# Fitting a minibinder to a strand edge of Tctex-type 1

An exposed β-strand edge poses a double chemical problem. Its backbone amides and carbonyls need hydrogen-bond partners in the proper register, and any strand that supplies them must also fit its side chains against the mixed polar and greasy surfaces on either side. Here that edge belongs to dynein light chain Tctex-type 1 from Ochrophyta, and the partner is a 65-residue minibinder.

Target sequence: MDFVETGEEFLLEDVDTTIKSAIGSVLNDAVFNASKVNDWSNNIISSGLKGLQSLNRPFKYVLTVIIMQKNGAGLTTAVSTFWDATKDGLCKVTWENASMHCIVTVYGVSLNLDSPSETD

Starting binder: QNLKVEVEGDGDDDDDDDDDEEEYERLLEIAKAILRQQQPVSPGELVFVQVFFLFNGPIIKVVPV

The predicted pose of the binder on its target:
């Protein structure tokens, strides 16, 4: 029975699965609509962050949500050129349906300076 | 520079702690850096970028103003 229970490891597979489930539950059959993107993003993040919090890892998570209308060839360039603001932990989750792409990036920050357990 | 911070989700549990303020500022700076890098990405397409992080319960959303 092997699973990650504690420690500083960023759980890429669990994060990926959690976020894909959150995206799918919100966008499953949706058709791109610019006026709904804020609501979709909020719902994806609420579900995703709850799932990440349930992992009980000593990480703080910063999430980005990108929702793009499909236009043929633009997505790969956008994903590959604007990334990498920090190097703590990174899981890029890509999802798509017929009309749109959704990319959620999870940045894991394992820093906790407010606890006396580390310094002393 | 012109960024707005919104609290999304349930409550605002504002039990102040000096160490939390420093960590909040670090997370906020990461979010700002991410937003800054994404603005020049898609001149021809609709790209909607929003950044969120969880801090002490509420979800913090960082958006350009």
């Amino acid at each position: 029975m092997d699973f990650v229970e504690t420690g500083e490891e960023f759980l890429l597979e669990d994060v990926d699965t959690t976020i894909k489930s959150a995206i799918g539950s919100v966008l499953n059959d949706a058709v791109f609509n610019a006026s709904k993107v804020n609501d979709w993003s909020n719902n994806i993040i609420s579900s995703g962050l709850k799932g990440l919090q349930s992992l009980n890892r000593p990480f703080k998570y910063v999430l980005t949500v990108i929702i793009m209308q499909k236009n043929g060839a633009g997505l790969t360039t956008a994903v590959s050129t604007f990334w990498d603001a920090t190097k703590d932990g990174l899981c890029k989750v890509t999802w798509e349906n017929a009309s749109m792409h959704c990319i959620v990036t999870v940045y894991g920050v394992s820093l906790n300076l407010d606890s006396p357990s580390e310094t002393d | 520079q012109n960024l707005k911070v919104e609290v999304e989700g349930d409550g605002d549990d504002d039990d102040d702690d000096d160490d939390d303020e420093e960590e909040y500022e670090r997370l906020l700076e990461i979010a700002k850096a991410i937003l800054r890098q994404q603005q020049p990405v898609s001149p021809g397409e609709l790209v909607f970028v929003q950044v969120f992080f969880l801090f002490n319960g509420p979800i913090i959303k960082v958006v350009p103003v």

At the outset, the binder's second strand pairs through the backbones of Phe48, Gln50 and Phe52 with target Ile67, Val65 and Leu63. These three binder side chains face a target helix, while Val49, Val51 and Phe53 lie on the sheet's other face, which the binder's first helix also covers.

All structures and binding effects here are computed predictions, not experimental findings. Each round makes substitutions in the reference, the best design so far, and only an improvement is carried forward.

## Round 1: V51K

With V51K in place, the binder is predicted to underperform the reference. Binder Val51 rests against target Thr64, whereas the lysine variant cannot be placed reliably. A long, charged side chain is probably hard to accommodate in the middle of the paired strand.

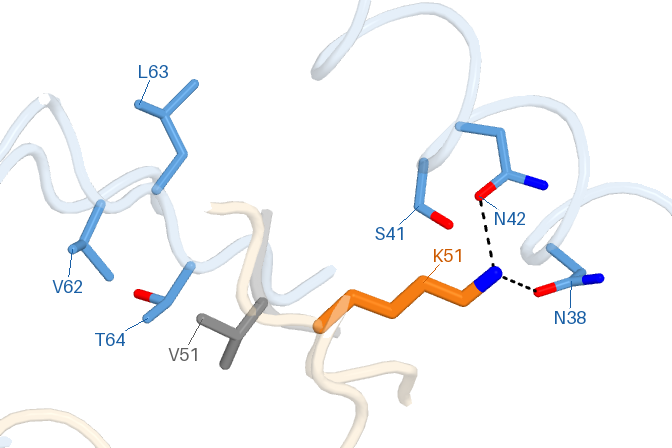
V51K near target Val62 and Thr64, with the old side chain gray, the new one orange and target residues blue. Here and below, any dashes link polar atoms that lie close in one sampled model; the description keeps to bonds found in a majority of the models.

## Round 2: L27I, Q37L, Q38E and F52M

Due to L27I, Q37L, Q38E and F52M, the modeled interaction is undermined, and no dependable pose remains. In the reference, binder Leu27 meets target Lys60 and Val109, and binder Phe52 meets target Ile45, while both glutamines only graze the surface. Disturbed hydrophobic packing is plausible, but no single substitution can be blamed.

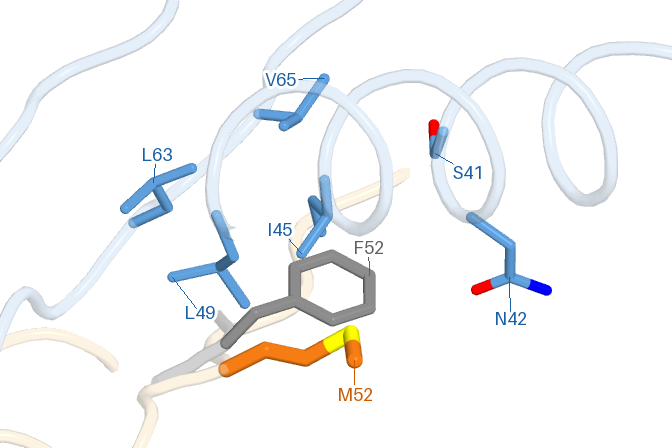
F52M beside target Ser41, Ile45 and Leu63.

## Round 3: E8V, I34L and Q37A

The variant with E8V, I34L and Q37A has a higher predicted affinity and becomes the reference. Binder Val8 settles against target Asn42, which the glutamate hardly reached. Elsewhere contact thins: binder Leu34 loses the isoleucine's packing on target Thr64 and Tyr107, binder Ala37 has no steady partner, and binder Val41 leaves target Ala78. Trading a charge for a compact nonpolar group at position 8 may outweigh those losses, though it is not tested alone.

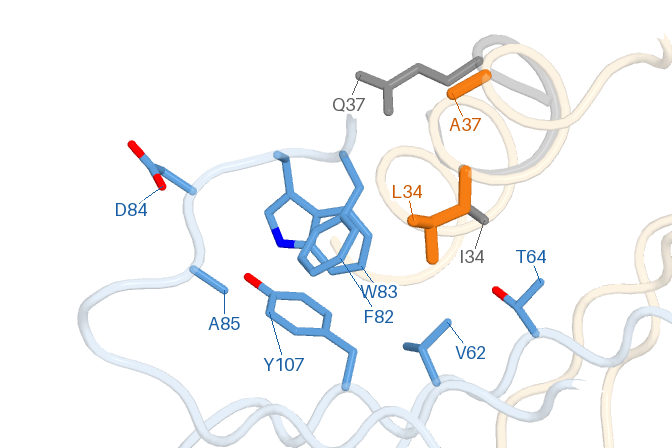
I34L and Q37A near target Val62, Thr64, Phe82 and Tyr107.

## Round 4: F52Y

Modeling suggests that the binder retains its affinity upon F52Y, so the reference stands. The ring still lies against target Ser41, Ile45 and Val65, and the new hydroxyl bonds to the side chain and backbone of target Asn42. Those bonds may only repay the cost of removing water from the hydroxyl.

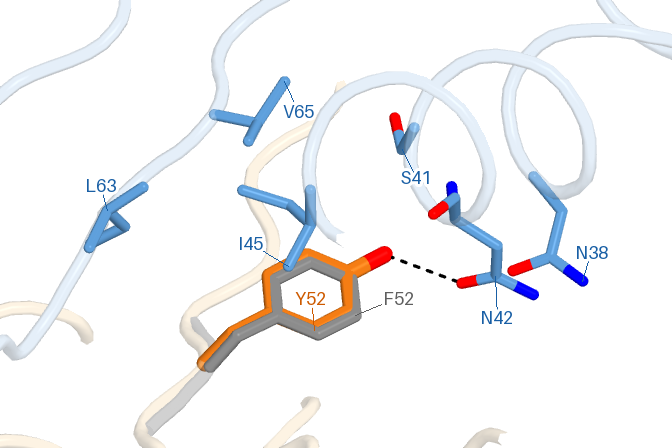
F52Y among target Ser41, Asn42, Ile45 and Val65.

## Round 5: L46N

L46N is predicted to benefit binding and is kept. Like the leucine, binder Asn46 leans on target Phe32, but it adds both backbone and side-chain hydrogen bonds to target Gln69. A polar residue in this loop seems to extend the strand pairing.

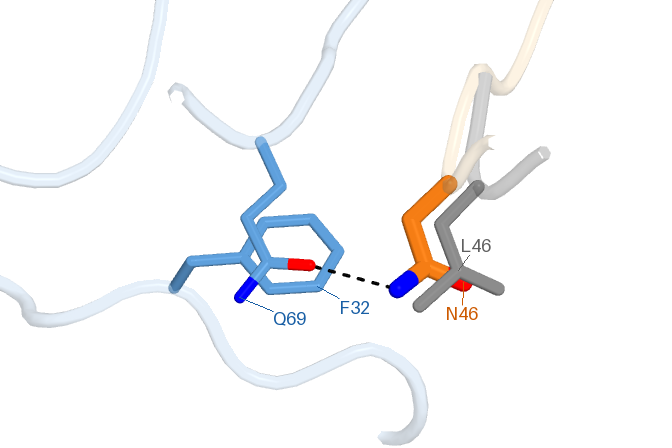
L46N beside target Phe32 and Gln69.

## Round 6: L34Y

With L34Y in place, the modeled binder falls far short of the reference. Binder Leu34 reaches from the helix to target Val62, and with tyrosine the complex has no convincing arrangement. Since isoleucine and leucine both fit, the space is probably too tight for a rigid, hydroxyl-tipped ring.

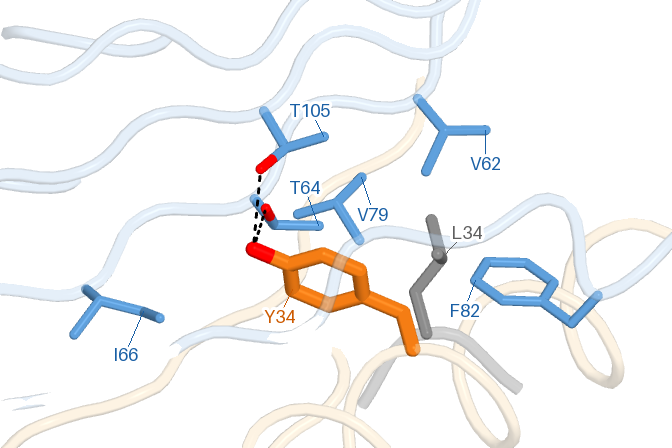
L34Y facing target Val62, Thr64 and Phe82.

## Round 7: E23A

E23A leaves the predicted interaction undisturbed and is not adopted. Binder Glu23 forms a salt bridge with target Lys60 in the starting design, but by now it only brushes target Leu111, as does alanine. The charge apparently has little left to contribute.

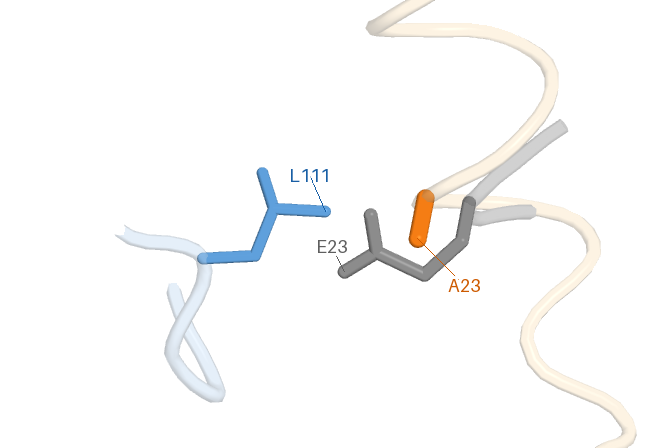
E23A near target Leu111.

## Round 8: Q38W

The Q38W variant's computed affinity is about the same as the reference's, so glutamine stays. Binder Gln38 hydrogen-bonds to the backbone of target Ala78, whereas tryptophan spreads over target Ile66, Leu75, Val79 and Phe82. This looks like an even exchange of a polar bond for nonpolar contact.

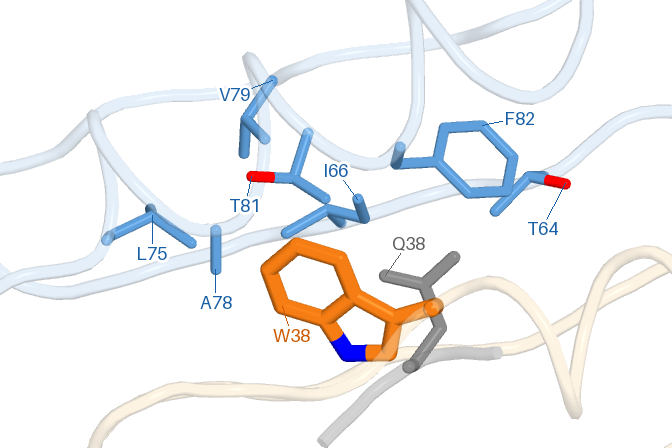
Q38W among target Ile66, Leu75, Ala78, Val79 and Phe82.

## Round 9: E23K, Q38R and I59A

Modeling suggests a large loss of affinity upon E23K, Q38R and I59A, with no trustworthy pose. Alanine removes most of binder Ile59, which covers target Ile45, Ser46 and Leu49, and arginine puts a charge where glutamine bonded to target Ala78. Either could hurt, and the charge reversal at binder position 23 cannot be excluded.

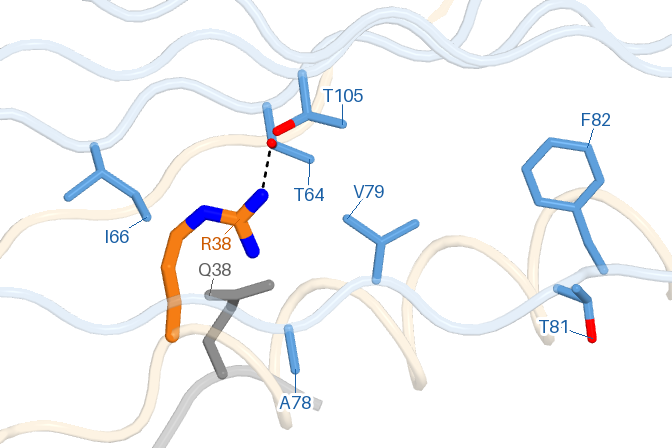
Q38R near target Ile66, Ala78 and Phe82.

## Round 10: Q50A

Q50A is expected to benefit binding and joins the reference. Binder Ala50 gives up the glutamine's hydrogen bond to target Asn38 but keeps its backbone pairing with target Val65. Binder Phe48 meanwhile shifts from target Phe32 and Ala34 to target Asn38 and Ser41. The smaller neighbor presumably lets that ring seat better.

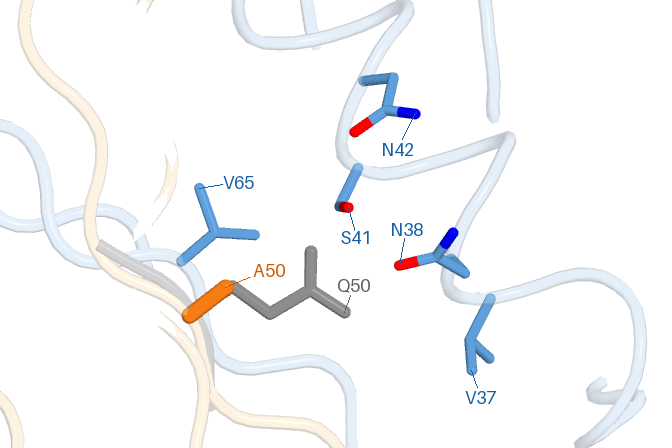
Q50A beside target Asn38, Ser41 and Val65.

## Round 11: F53P

With F53P in place, the binder is predicted to do far worse than the reference and has no well-defined placement. Binder Phe53 covers target Val62. Proline removes that ring, lacks an amide hydrogen and restricts the backbone, so it probably distorts the pairing strand too.

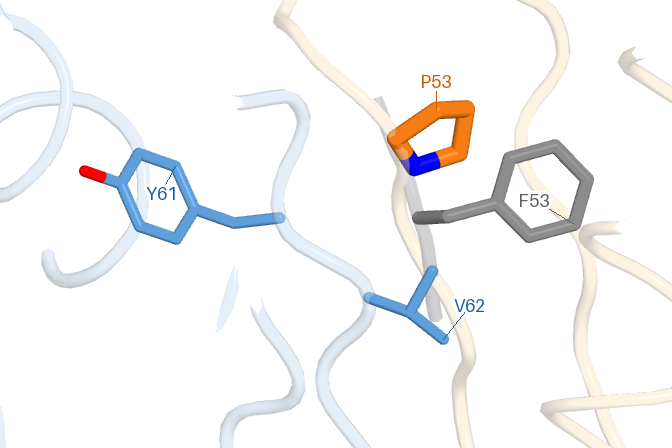
F53P next to target Tyr61 and Val62.

## Round 12: E45P, F48Y and V51A

After E45P, F48Y and V51A, the computed strength of the interaction is essentially unchanged, and none is kept. Binder Tyr48 adds hydrogen bonds to target Asn38 and Ser41, and the binder helix gains contact with target Trp83. However, binder Ala51 only skims target Thr64, and binder Pro45 has no lasting contact. The effects may cancel, or each may be small.

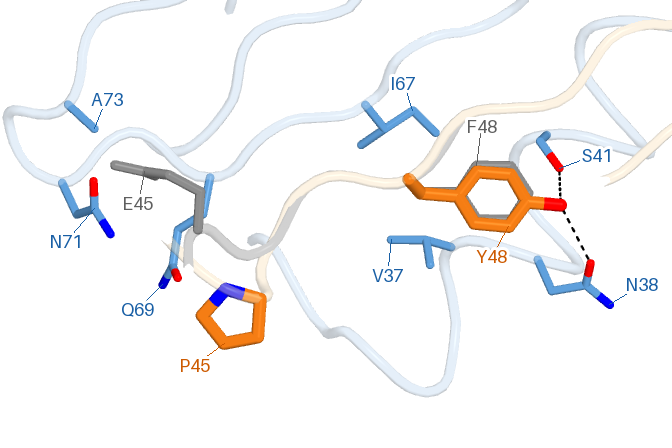
F48Y and E45P with target Asn38, Ser41, Asn71 and Ala73.

## Round 13: Q39R

The Q39R variant's predicted affinity is level with that of the reference, which stays. Neither side chain at this binder loop position steadily engages the target, so the added charge probably remains in solvent.

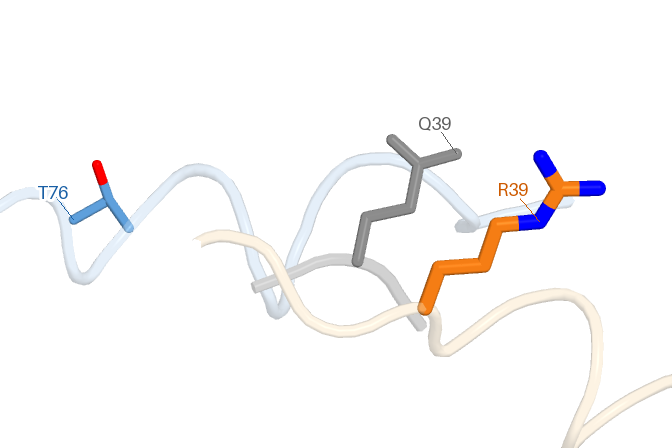
Q39R with target Thr76.

## Round 14: F52H, F53L and L54F

Upon F52H, F53L and L54F, modeling indicates a steep drop in affinity and yields no reliable complex. The original residues grip both faces of the sheet: binder Phe52 on target Ile45 and Val65, binder Phe53 on target Val62, and binder Leu54 on target Leu49 and Gln53. Reshaping all three, and making one more polar, likely spoils that fit.

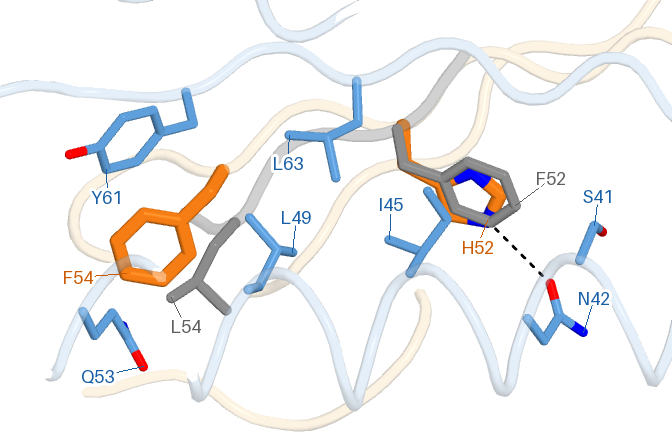
F52H and L54F near target Ile45, Leu49 and Gln53.

## Round 15: A37F, S42M, E45M and N46I

Together, A37F, S42M, E45M and N46I are predicted to be detrimental. Binder Met45 gains packing on target Met68 and Leu75, but binder Phe37 and Met42 make only glancing contact. Binder Ile46 keeps the backbone bond to target Gln69 and loses the side-chain one, while binder Ala33 leaves target Phe82. The added hydrophobic surface apparently fails to cover these losses.

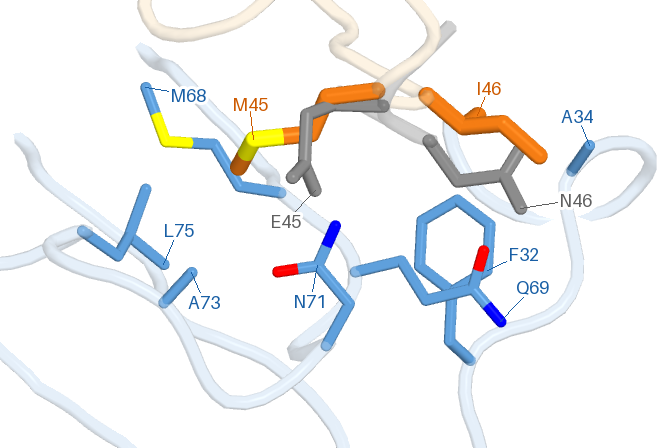
N46I and E45M near target Phe32, Met68, Gln69 and Leu75.

## Round 16: G11I and F52Y

With G11I and F52Y in place, the binder is predicted to outbind the reference and replaces it. Binder Ile11 reaches target Leu49 and Lys50, where glycine had no steady contact, and binder Tyr52 hydrogen-bonds to target Ser41 and Asn42. F52Y alone is neutral in round 4, which points toward the isoleucine, but the background has since changed and both may contribute.

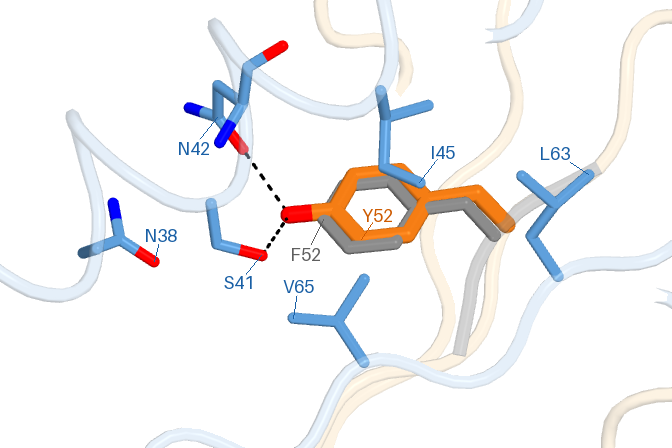
F52Y beside target Ser41, Asn42 and Ile45.

## Round 17: D14Y, Q39L, G44N and V51A

Due to D14Y, Q39L, G44N and V51A, the predicted interaction is reinforced, and all four are carried forward. The three loop residues make no persistent target contact, and binder Ala51 touches target Thr64 less than valine does. Binder Gln38, however, now hydrogen-bonds to that threonine and rests on target Ile66. Alanine may make room for it, although round 12 shows no such gain with V51A. The substituted residues' own contacts do not explain the result.

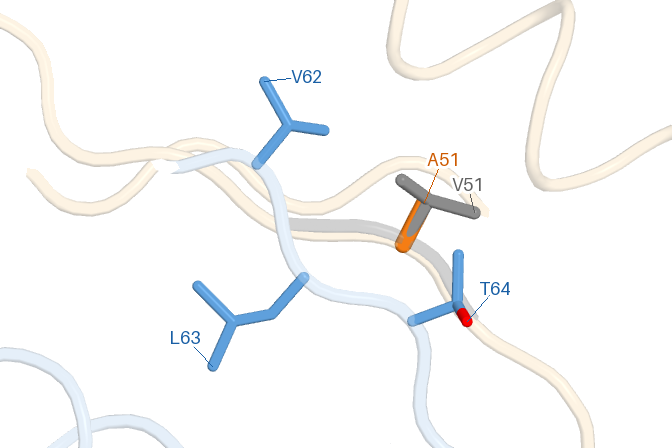
V51A opposite target Val62, Leu63 and Thr64.

## Round 18: F48Y

The F48Y variant's modeled affinity is about equal to the reference's, so phenylalanine remains. Either ring sits against target Val37, Asn38 and Ser41. Tyrosine adds a hydrogen bond to target Asn38, but the packing seems to matter more than the hydroxyl.

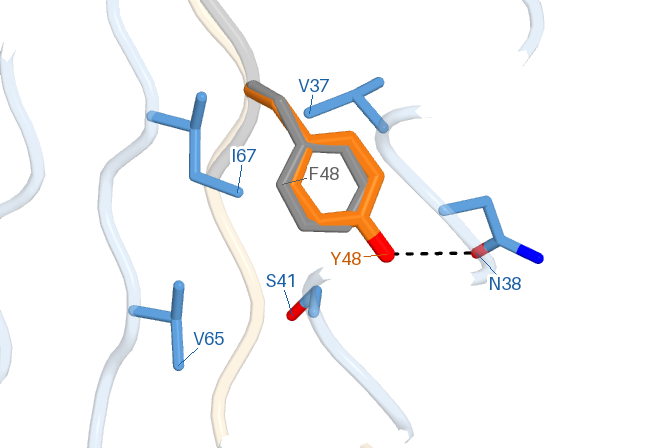
F48Y against target Val37, Asn38 and Ser41.

## Round 19: D13S, F48N, A50L and Y52L

Modeling suggests that the binder loses much of its affinity upon D13S, F48N, A50L and Y52L, and its position becomes uncertain. Binder Asp13 is peripheral, but the other substitutions remove both rings facing the target helix and put bulk between them. Inverting this large, small, large pattern is a plausible cause, though the effects are not separated.

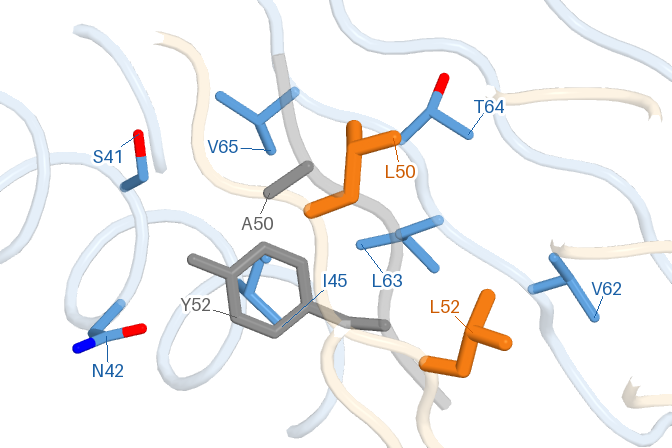
Y52L and A50L near target Ser41, Asn42, Ile45 and Val65.

## The resulting design

The best design is the round 17 variant, predicted to bind far better than the start and modeled with a confident interface. It carries E8V, G11I, D14Y, I34L, Q37A, Q39L, G44N, L46N, Q50A, V51A and F52Y.

Final binder: QNLKVEVVGDIDDYDDDDDDEEEYERLLEIAKALLRAQLPVSPNENVFVAAYFLFNGPIIKVVPV

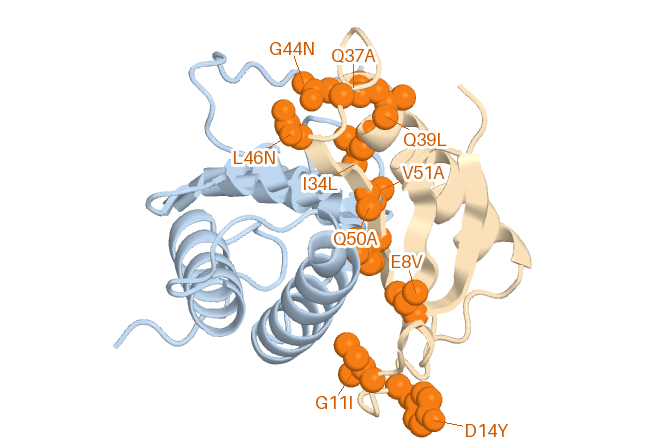
The final complex, with the target pale blue, the binder pale orange and side chains that differ from the start as orange spheres.

## What this target wants from a binder

The predictions favor a regular strand paired with target Leu63, Val65 and Ile67, extended by a binder asparagine at 46 that bonds to target Gln69. Toward the target helix, they favor aromatic rings at binder positions 48 and 52 with a small residue at 50. Hydroxyls on those rings are tolerated but bring no predicted gain alone. Aliphatic binder residues at 8, 11, 54 and 59 cover the helix from target Asn42 to Gln53.

On the sheet's other face, the favored arrangement sets binder Ile30, Leu34 and Phe53 around target Val62, with binder Val47 and Val49 on target Met68 and Ile66. Binder position 51 is small and uncharged, and binder Gln38 bonds to target Thr64. Charge appears at the rim, where binder Asp15 pairs with target Lys60.

The clearest things to avoid are lysine at binder position 51, proline at 53 and tyrosine at 34. Combinations that remove the strand's aromatic rings or truncate binder Ile59 also fare poorly, and extra hydrophobic contact does not by itself ensure tighter predicted binding.